Interviewer: Which surface of the target does the binder cover?

Designer: It covers a face of beta strands and adjoining loop residues on an Rv3235 family protein from Nocardiaceae. The binder, a 79-residue minibinder, lays two helices across it.

Interviewer: Here is the target sequence: MTPGERQASDDAQRGAEHALRLILEVLDRRRATARLGGLFTPTVVESLKTLVNSQPPGQSLGTASLRRVHVSRCAKNSAEVFGTYARGPRIFAVAARLEYRKTARHSGWTVTSVRIR

And here is the starting binder, our current lead: MEVTPEEAREDLTNAATAFLYFLGRLLASLVEEAGGDPEKLEEVRRKLLKPTRLFIGIVEEYLREVEEYNARARRAARQ

Predicted structure:
């Protein structure tokens, strides 16, 4: 693995971990979906709104705590993510897709798909 | 706190759904990108191992929880 590939992989890992933490904050209602910024596509933001509005209260199990985050780079600009988080003794899983996007305002890894429950 | 067998089945089902979604997308992307190249196809195998081990770890943890729950239930029934 070259230094440039290692840096890109580390950036994707950090981006995925950051994005998953934000998702957990939204699910715990500690963050409004309006405050997700440009890290998520509008389609994903709408999916998260629906999930929050329809999800039974899981908060009685405790605050979500991110556990493992596995990132598999598929191509230079895309990655698939499988992550786990815990609430008390229960373990939950999340899947996501990241795409590296360069826009006029900034560039970075953006979550383009999420599967939670 | 303990996990009941019913809770374990629910959690495993939900975790499996997320894992299969991840696997399906990852596999489709990697196979498309490999385009028949033997070295890239071998890389697909390597990229599947770690996440699969992670998922199996979840399954194993819940199997242990169910075994412990059943063992406690059997002791309680004898008392």

Designer: The structures are all modelled, so every effect on binding is a prediction rather than a measurement.

Interviewer: Does the binder variant F19V hold the target less or more avidly than the current lead?

Designer: Far less avidly, by prediction. Binder F19, in helix 1, rests against target F82. Valine still reaches that ring, but probably offers it much less surface. Binder Y21 also loses its hydrogen bond to target S113.

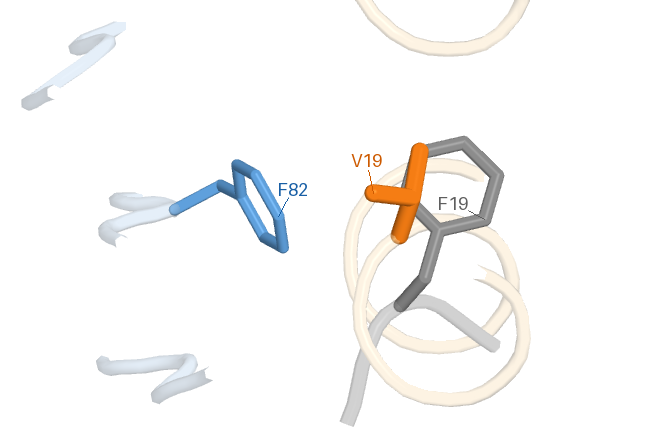
F19V beside target F82, with the old side chain gray, the new one orange and the target's residues blue. Here and below, any dashes link polar atoms that lie close in one sampled model; some don't hold up in repeat predictions, and the text doesn't count them.

Interviewer: Does F22N improve binding?

Designer: No, predicted binding declines sharply. Binder F22, also in helix 1, lies across target strand residues E80, V81 and F82. With asparagine, the binder cannot be placed reliably. A small polar amide is plausibly a poor substitute for a ring on this patch.

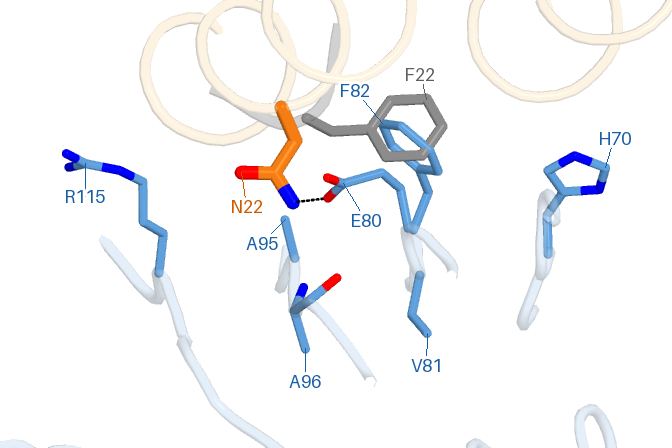
F22N with target E80, V81, F82 and A95.

Interviewer: Say whether T17W+F22W+L54D raises binding.

Designer: It doesn't; computed binding drops steeply. In the current lead, binder T17 grazes target R115, binder F22 covers the strand, and binder L54, in helix 2, meets target R68 and F82. The variant has no dependable bound structure. Bulky tryptophans or a charge beside F82 could be responsible, but their effects can't be separated.

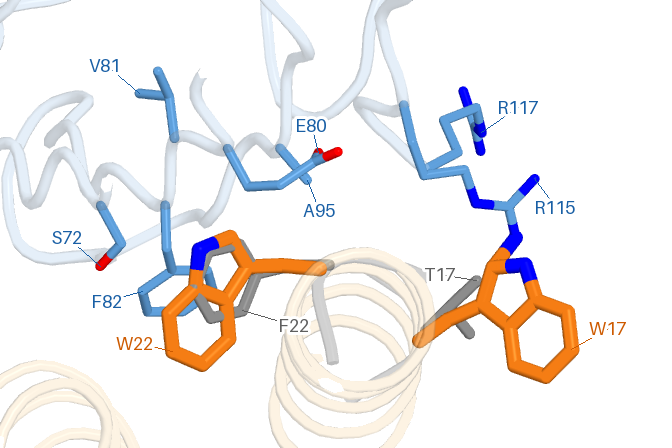
F22W and T17W with target E80, F82, R115 and R117.

Interviewer: Does F22V compromise recognition of the target?

Designer: Yes, recognition is predicted to suffer. Valine keeps the ring's contacts with target E80, V81 and F82 and adds A95, but binder N14 and A18 slip off target R117 and A93. The branched side chain may seat the helix differently.

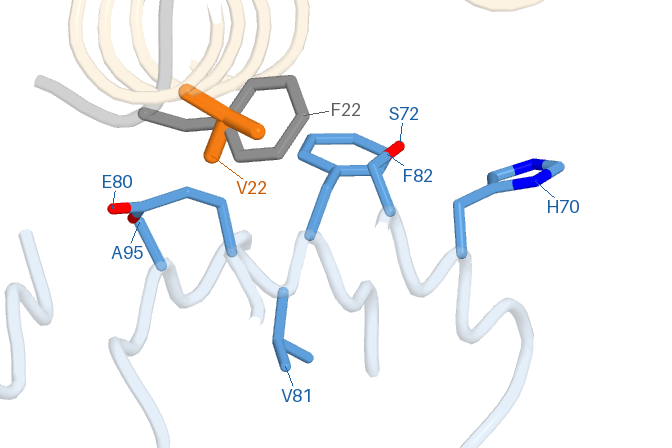
F22V with target E80, V81, F82 and A95.

Interviewer: Is binding worse or better with F22A?

Designer: Much worse, in the model. Alanine retains target F82 but leaves E80 and V81. Binder L23, L26 and P51 close in on F82, apparently without making up for the missing ring.

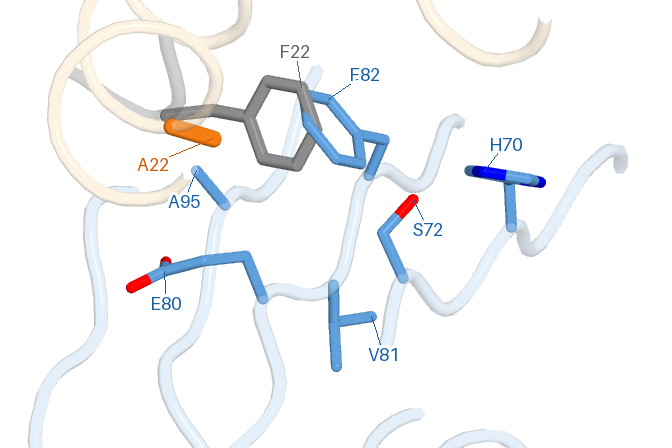
F22A with target E80, V81 and F82.

Interviewer: Consider F19Y. Does it raise, lower or preserve binding?

Designer: It lowers predicted binding. Tyrosine meets target F82 as phenylalanine does, but binder E33 loses its hydrogen bond to the backbone of target A75, and binder I58 leaves target I91. The added hydroxyl may be awkward to accommodate in a nonpolar spot.

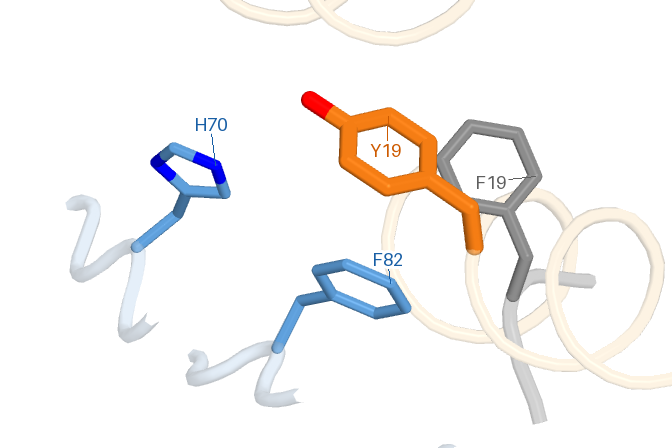
F19Y with target H70 and F82.

Interviewer: Does E10Q+E33D+Y62F bind less or more avidly?

Designer: About equally, by prediction, so the current lead stays. In helix 1, Q10 gives up a salt bridge to target R90, while the shorter D33 still touches target C74 and A75 but loses the backbone hydrogen bond. In helix 2, F62 stays against target I91, without a hydroxyl to bond to its backbone. These polar links seem dispensable, perhaps because water competes for them.

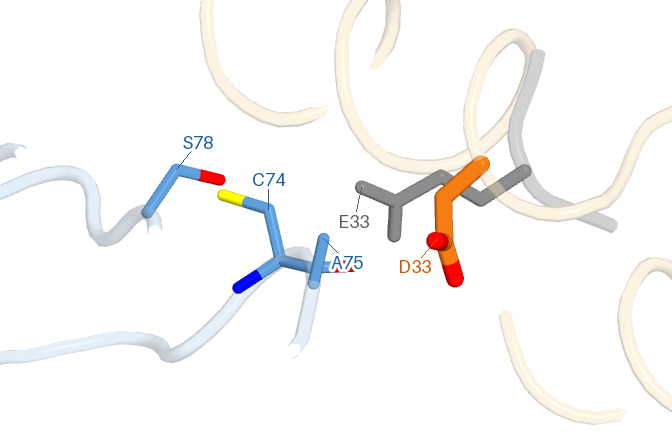
E33D with target C74, A75 and S78.

Interviewer: Compared with the current lead, does D11W+F19Y+E33M improve binding?

Designer: No, a large decline is expected, and the bound arrangement is uncertain. The changes remove the groups that pair binder D11 with target R90 and binder E33 with the backbone of target A75. F19Y, beside target F82, is unfavorable alone, and the further loss can't be divided between the other two.

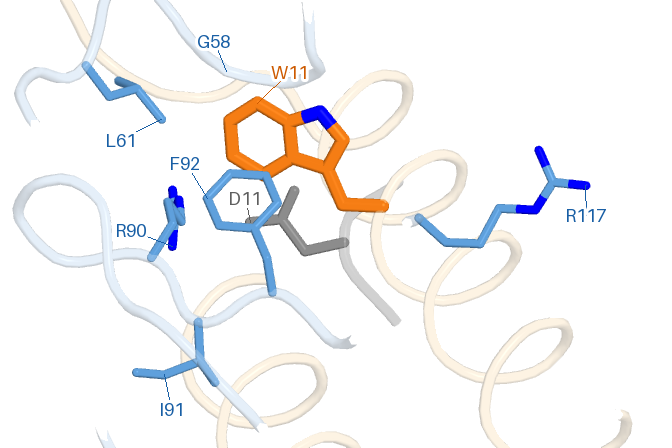
D11W with target G58, L61, R90 and F92.

Interviewer: Tell me whether F19T raises binding.

Designer: It doesn't; it lowers modelled binding greatly. Threonine only brushes target F82, where phenylalanine sits snugly. Binder A18 comes into contact with F82, yet valine and threonine both fare worse than tyrosine at position 19, suggesting that a large ring matters.

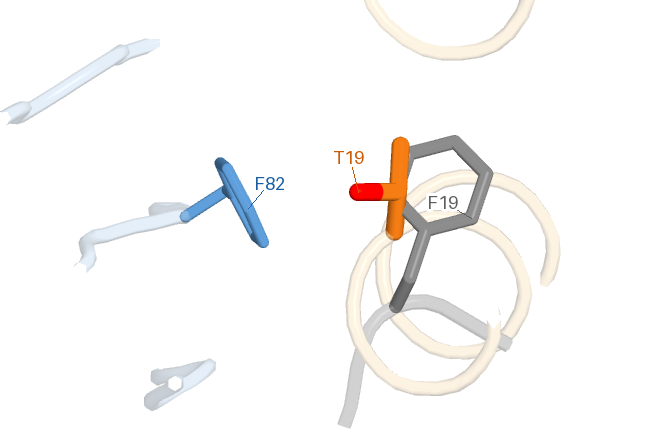
F19T beside target F82.

Interviewer: Does A18D+K47V+F55V compromise recognition?

Designer: Yes, severely, according to the prediction, and no trustworthy complex emerges. In the current lead, binder A18 in helix 1 sits against target A93 and V94. From helix 2, K47 bonds to the backbone of target R73 and F55 skims target F82. Burying aspartate against nonpolar residues is a likely cost, though either valine could contribute.

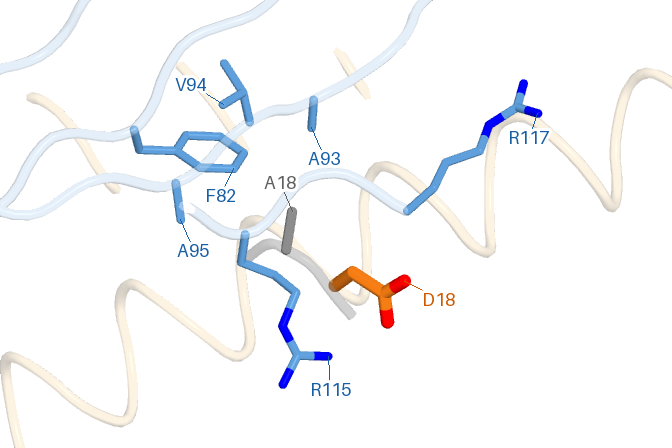
A18D, with the variant overlaid on the current lead's pose, near target F82, A93, V94 and A95.

Interviewer: Is binding worse or better with F22L?

Designer: Far worse, as computed. Leucine touches target E80, V81 and F82, just as phenylalanine does, and elsewhere binder E33 loses its hydrogen bond to target A75. The contacts don't explain so large a drop.

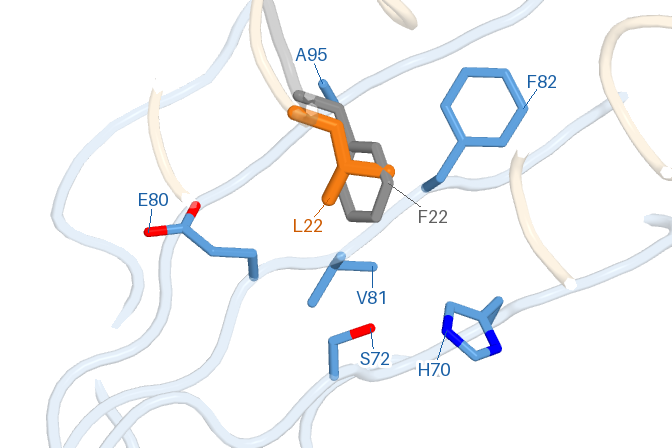
F22L with target E80, V81 and F82.

Interviewer: Take E61V. Does it raise, lower or preserve binding?

Designer: It roughly preserves predicted binding, and isn't carried forward. Binder E61, in helix 2, leans on target I91, which valine hardly reaches. That contact appears to contribute little.

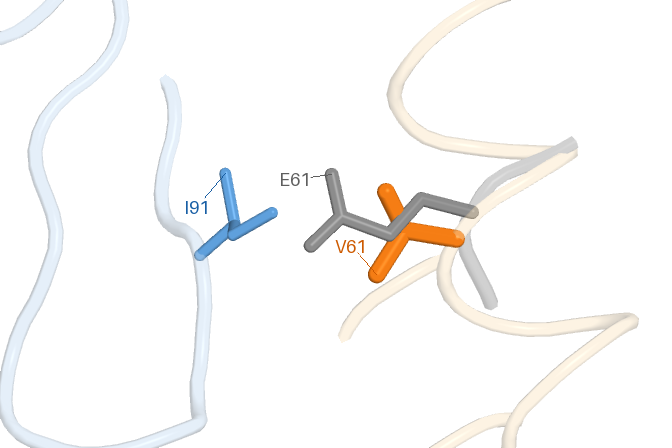
E61V beside target I91.

Interviewer: Would D11Y+N14E+E33H bind less or more avidly?

Designer: Much less avidly, in the model. Binder Y11 nestles among target G58, L61, R90 and F92, but forfeits the salt bridge to R90. Binder E14 keeps target R117 and adds P57, while binder H33 keeps target A75 but loses its hydrogen bond and C74. The binder's N-terminal end also loses packing against target P89 and R90. New contacts need not repay those they displace, though no single change can be blamed.

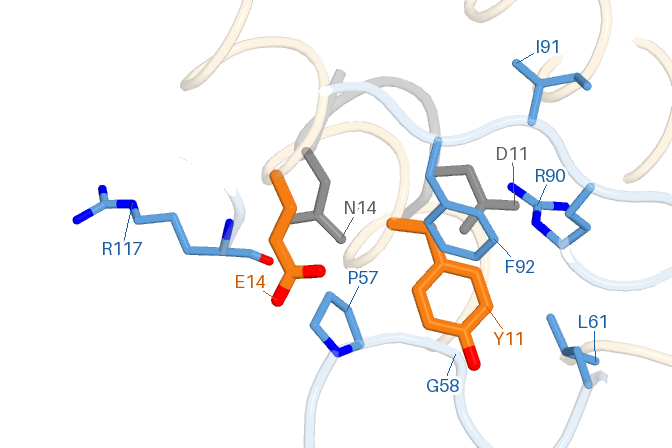
D11Y and N14E with target P57, G58, L61, R90, F92 and R117.

Interviewer: Is binding improved with F22Y?

Designer: No, it is predicted to decline heavily. Tyrosine keeps target E80, V81 and F82 and adds a hydrogen bond to target S72. However, binder Y21 and E33 lose their hydrogen bonds, and binder L54 leaves target R68. Making room for the hydroxyl may shift both helices.

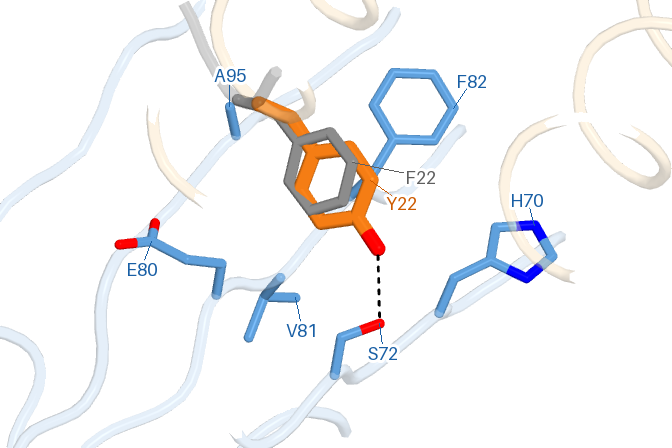
F22Y with target S72, E80, V81 and F82.

Interviewer: Say whether E10R+A15G+L30S raises binding.

Designer: It does, by a large predicted margin, and this variant becomes the current lead. All three changes lie in helix 1. R10 loses the salt bridge to target R90, G15 only grazes target F82 and A93 as alanine does, and S30 largely gives up leucine's contact with target C74. The gains appear in helix 2, where L54 reaches target H70, I58 meets target R68, and E61 forms a salt bridge with R68. Removing side-chain bulk may let the binder settle differently, but the local contacts don't explain the gain, and no one change can take the credit.

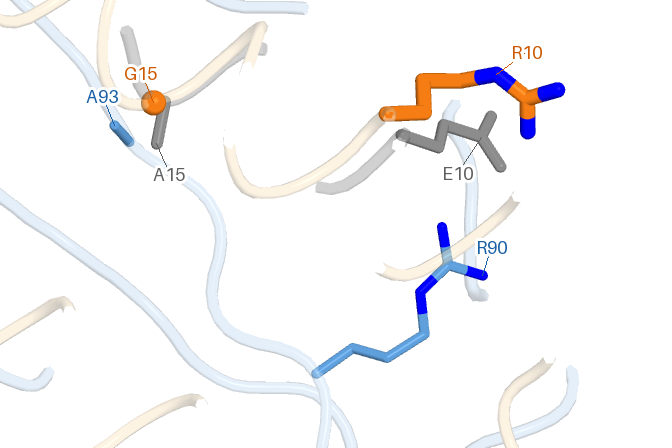
E10R and A15G with target R90 and A93.

Interviewer: On that background, does R25H compromise recognition?

Designer: Yes, modelled recognition is badly compromised. Binder R25, in helix 1, lies against target E80 and R97 and forms a salt bridge with E80. Histidine, shorter and mostly neutral, only touches E80. The salt bridge seems to outweigh any repulsion between the arginines.

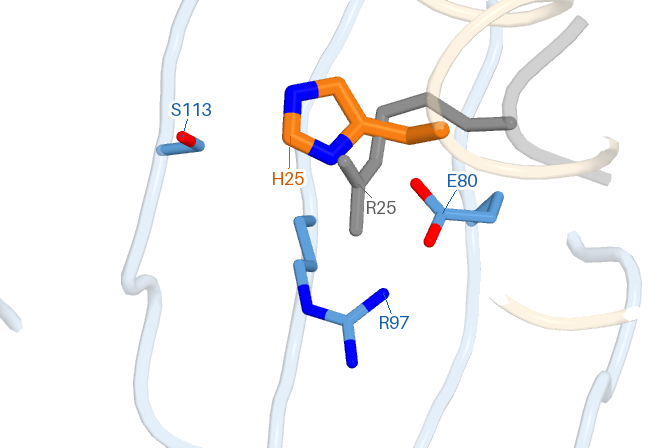
R25H with target E80, R97 and S113.

Interviewer: Is binding worse or better with A18V?

Designer: Better, by prediction, so A18V joins the current lead. With E10R+A15G+L30S in place, binder A18 only skims target F82, A93, A95 and R115. Valine fits against target F82, A93, V94, A95 and R117, and binder D11 regains packing with target R90. The extra methyl groups probably fill a gap over the nonpolar strands.

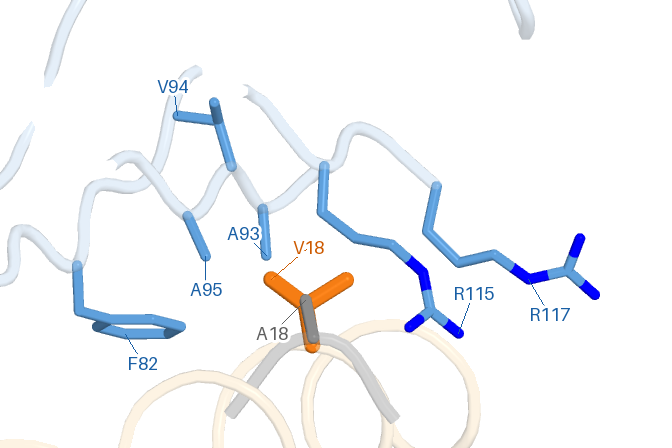
A18V with target F82, A93, V94, A95 and R117.

Interviewer: Consider S29M+I58T+Y62W. Does it raise, lower or preserve binding?

Designer: It lowers expected binding. In helix 1, M29 keeps target C74 and adds R97. In helix 2, T58 trades packing against target R68 and T84 for a hydrogen bond to R68, and W62 keeps target I91 but loses R90. Lost packing may outweigh the additions, though the changes aren't separated.

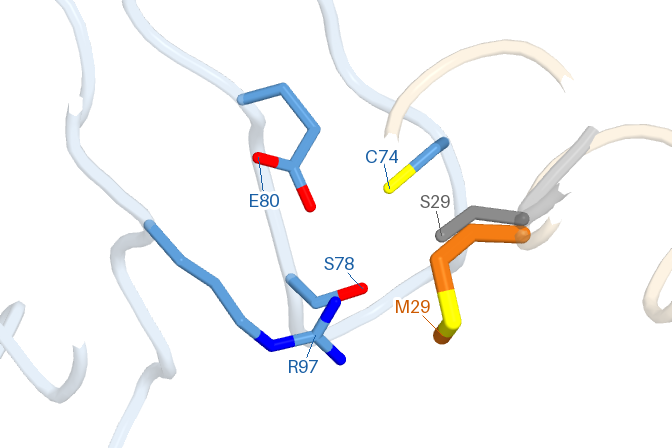
S29M with target C74, S78, E80 and R97.

Interviewer: Does P51H bind less or more avidly than the current lead?

Designer: Far less avidly, as modelled. Binder P51, in helix 2, rests on target H70. Histidine hydrogen-bonds to it instead, while binder K50, F55 and I58 lose their packing with target H70, F82 and T84, respectively. The larger side chain may prop the helix away from the strands.

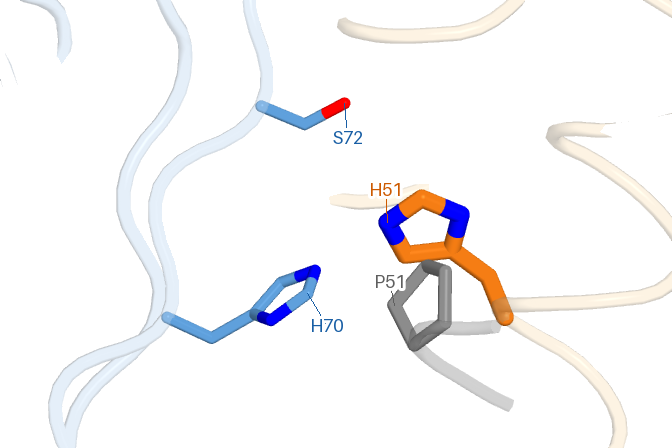
P51H with target H70 and S72.

Interviewer: Which design ranks highest overall?

Designer: The one carrying E10R+A15G+A18V+L30S, predicted to bind far better than the start. Its sequence is: MEVTPEEARRDLTNGATVFLYFLGRLLASSVEEAGGDPEKLEEVRRKLLKPTRLFIGIVEEYLREVEEYNARARRAARQ

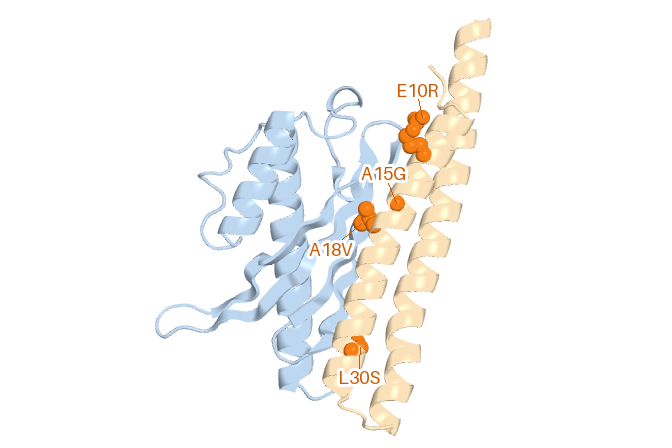
The whole final complex, with the target pale blue, the binder pale orange and the side chains that differ from the start as orange spheres.

Interviewer: What does this target want from a binder?

Designer: The predictions favor a closely fitted nonpolar center around target F82. That means phenylalanine at binder positions 19 and 22, where smaller side chains and even tyrosine fall short, and valine over alanine at 18, against target A93 through A95. Beside that center, they favor arginine at 25 to pair with target E80, and compact proline at 51 against target H70.

Binder D11 pairing with target R90, and nonpolar L54 and I58 along the strands, also look worth keeping, though they change only in combinations. Likewise, R10, G15 and S30 are favored only as a set. The polar links made by binder E10, E33 and Y62 in the starting design appear more forgiving.

The predictions argue against shrinking the central rings, putting polar groups in the nonpolar center, and accepting a new hydrogen bond at the cost of the packing around it.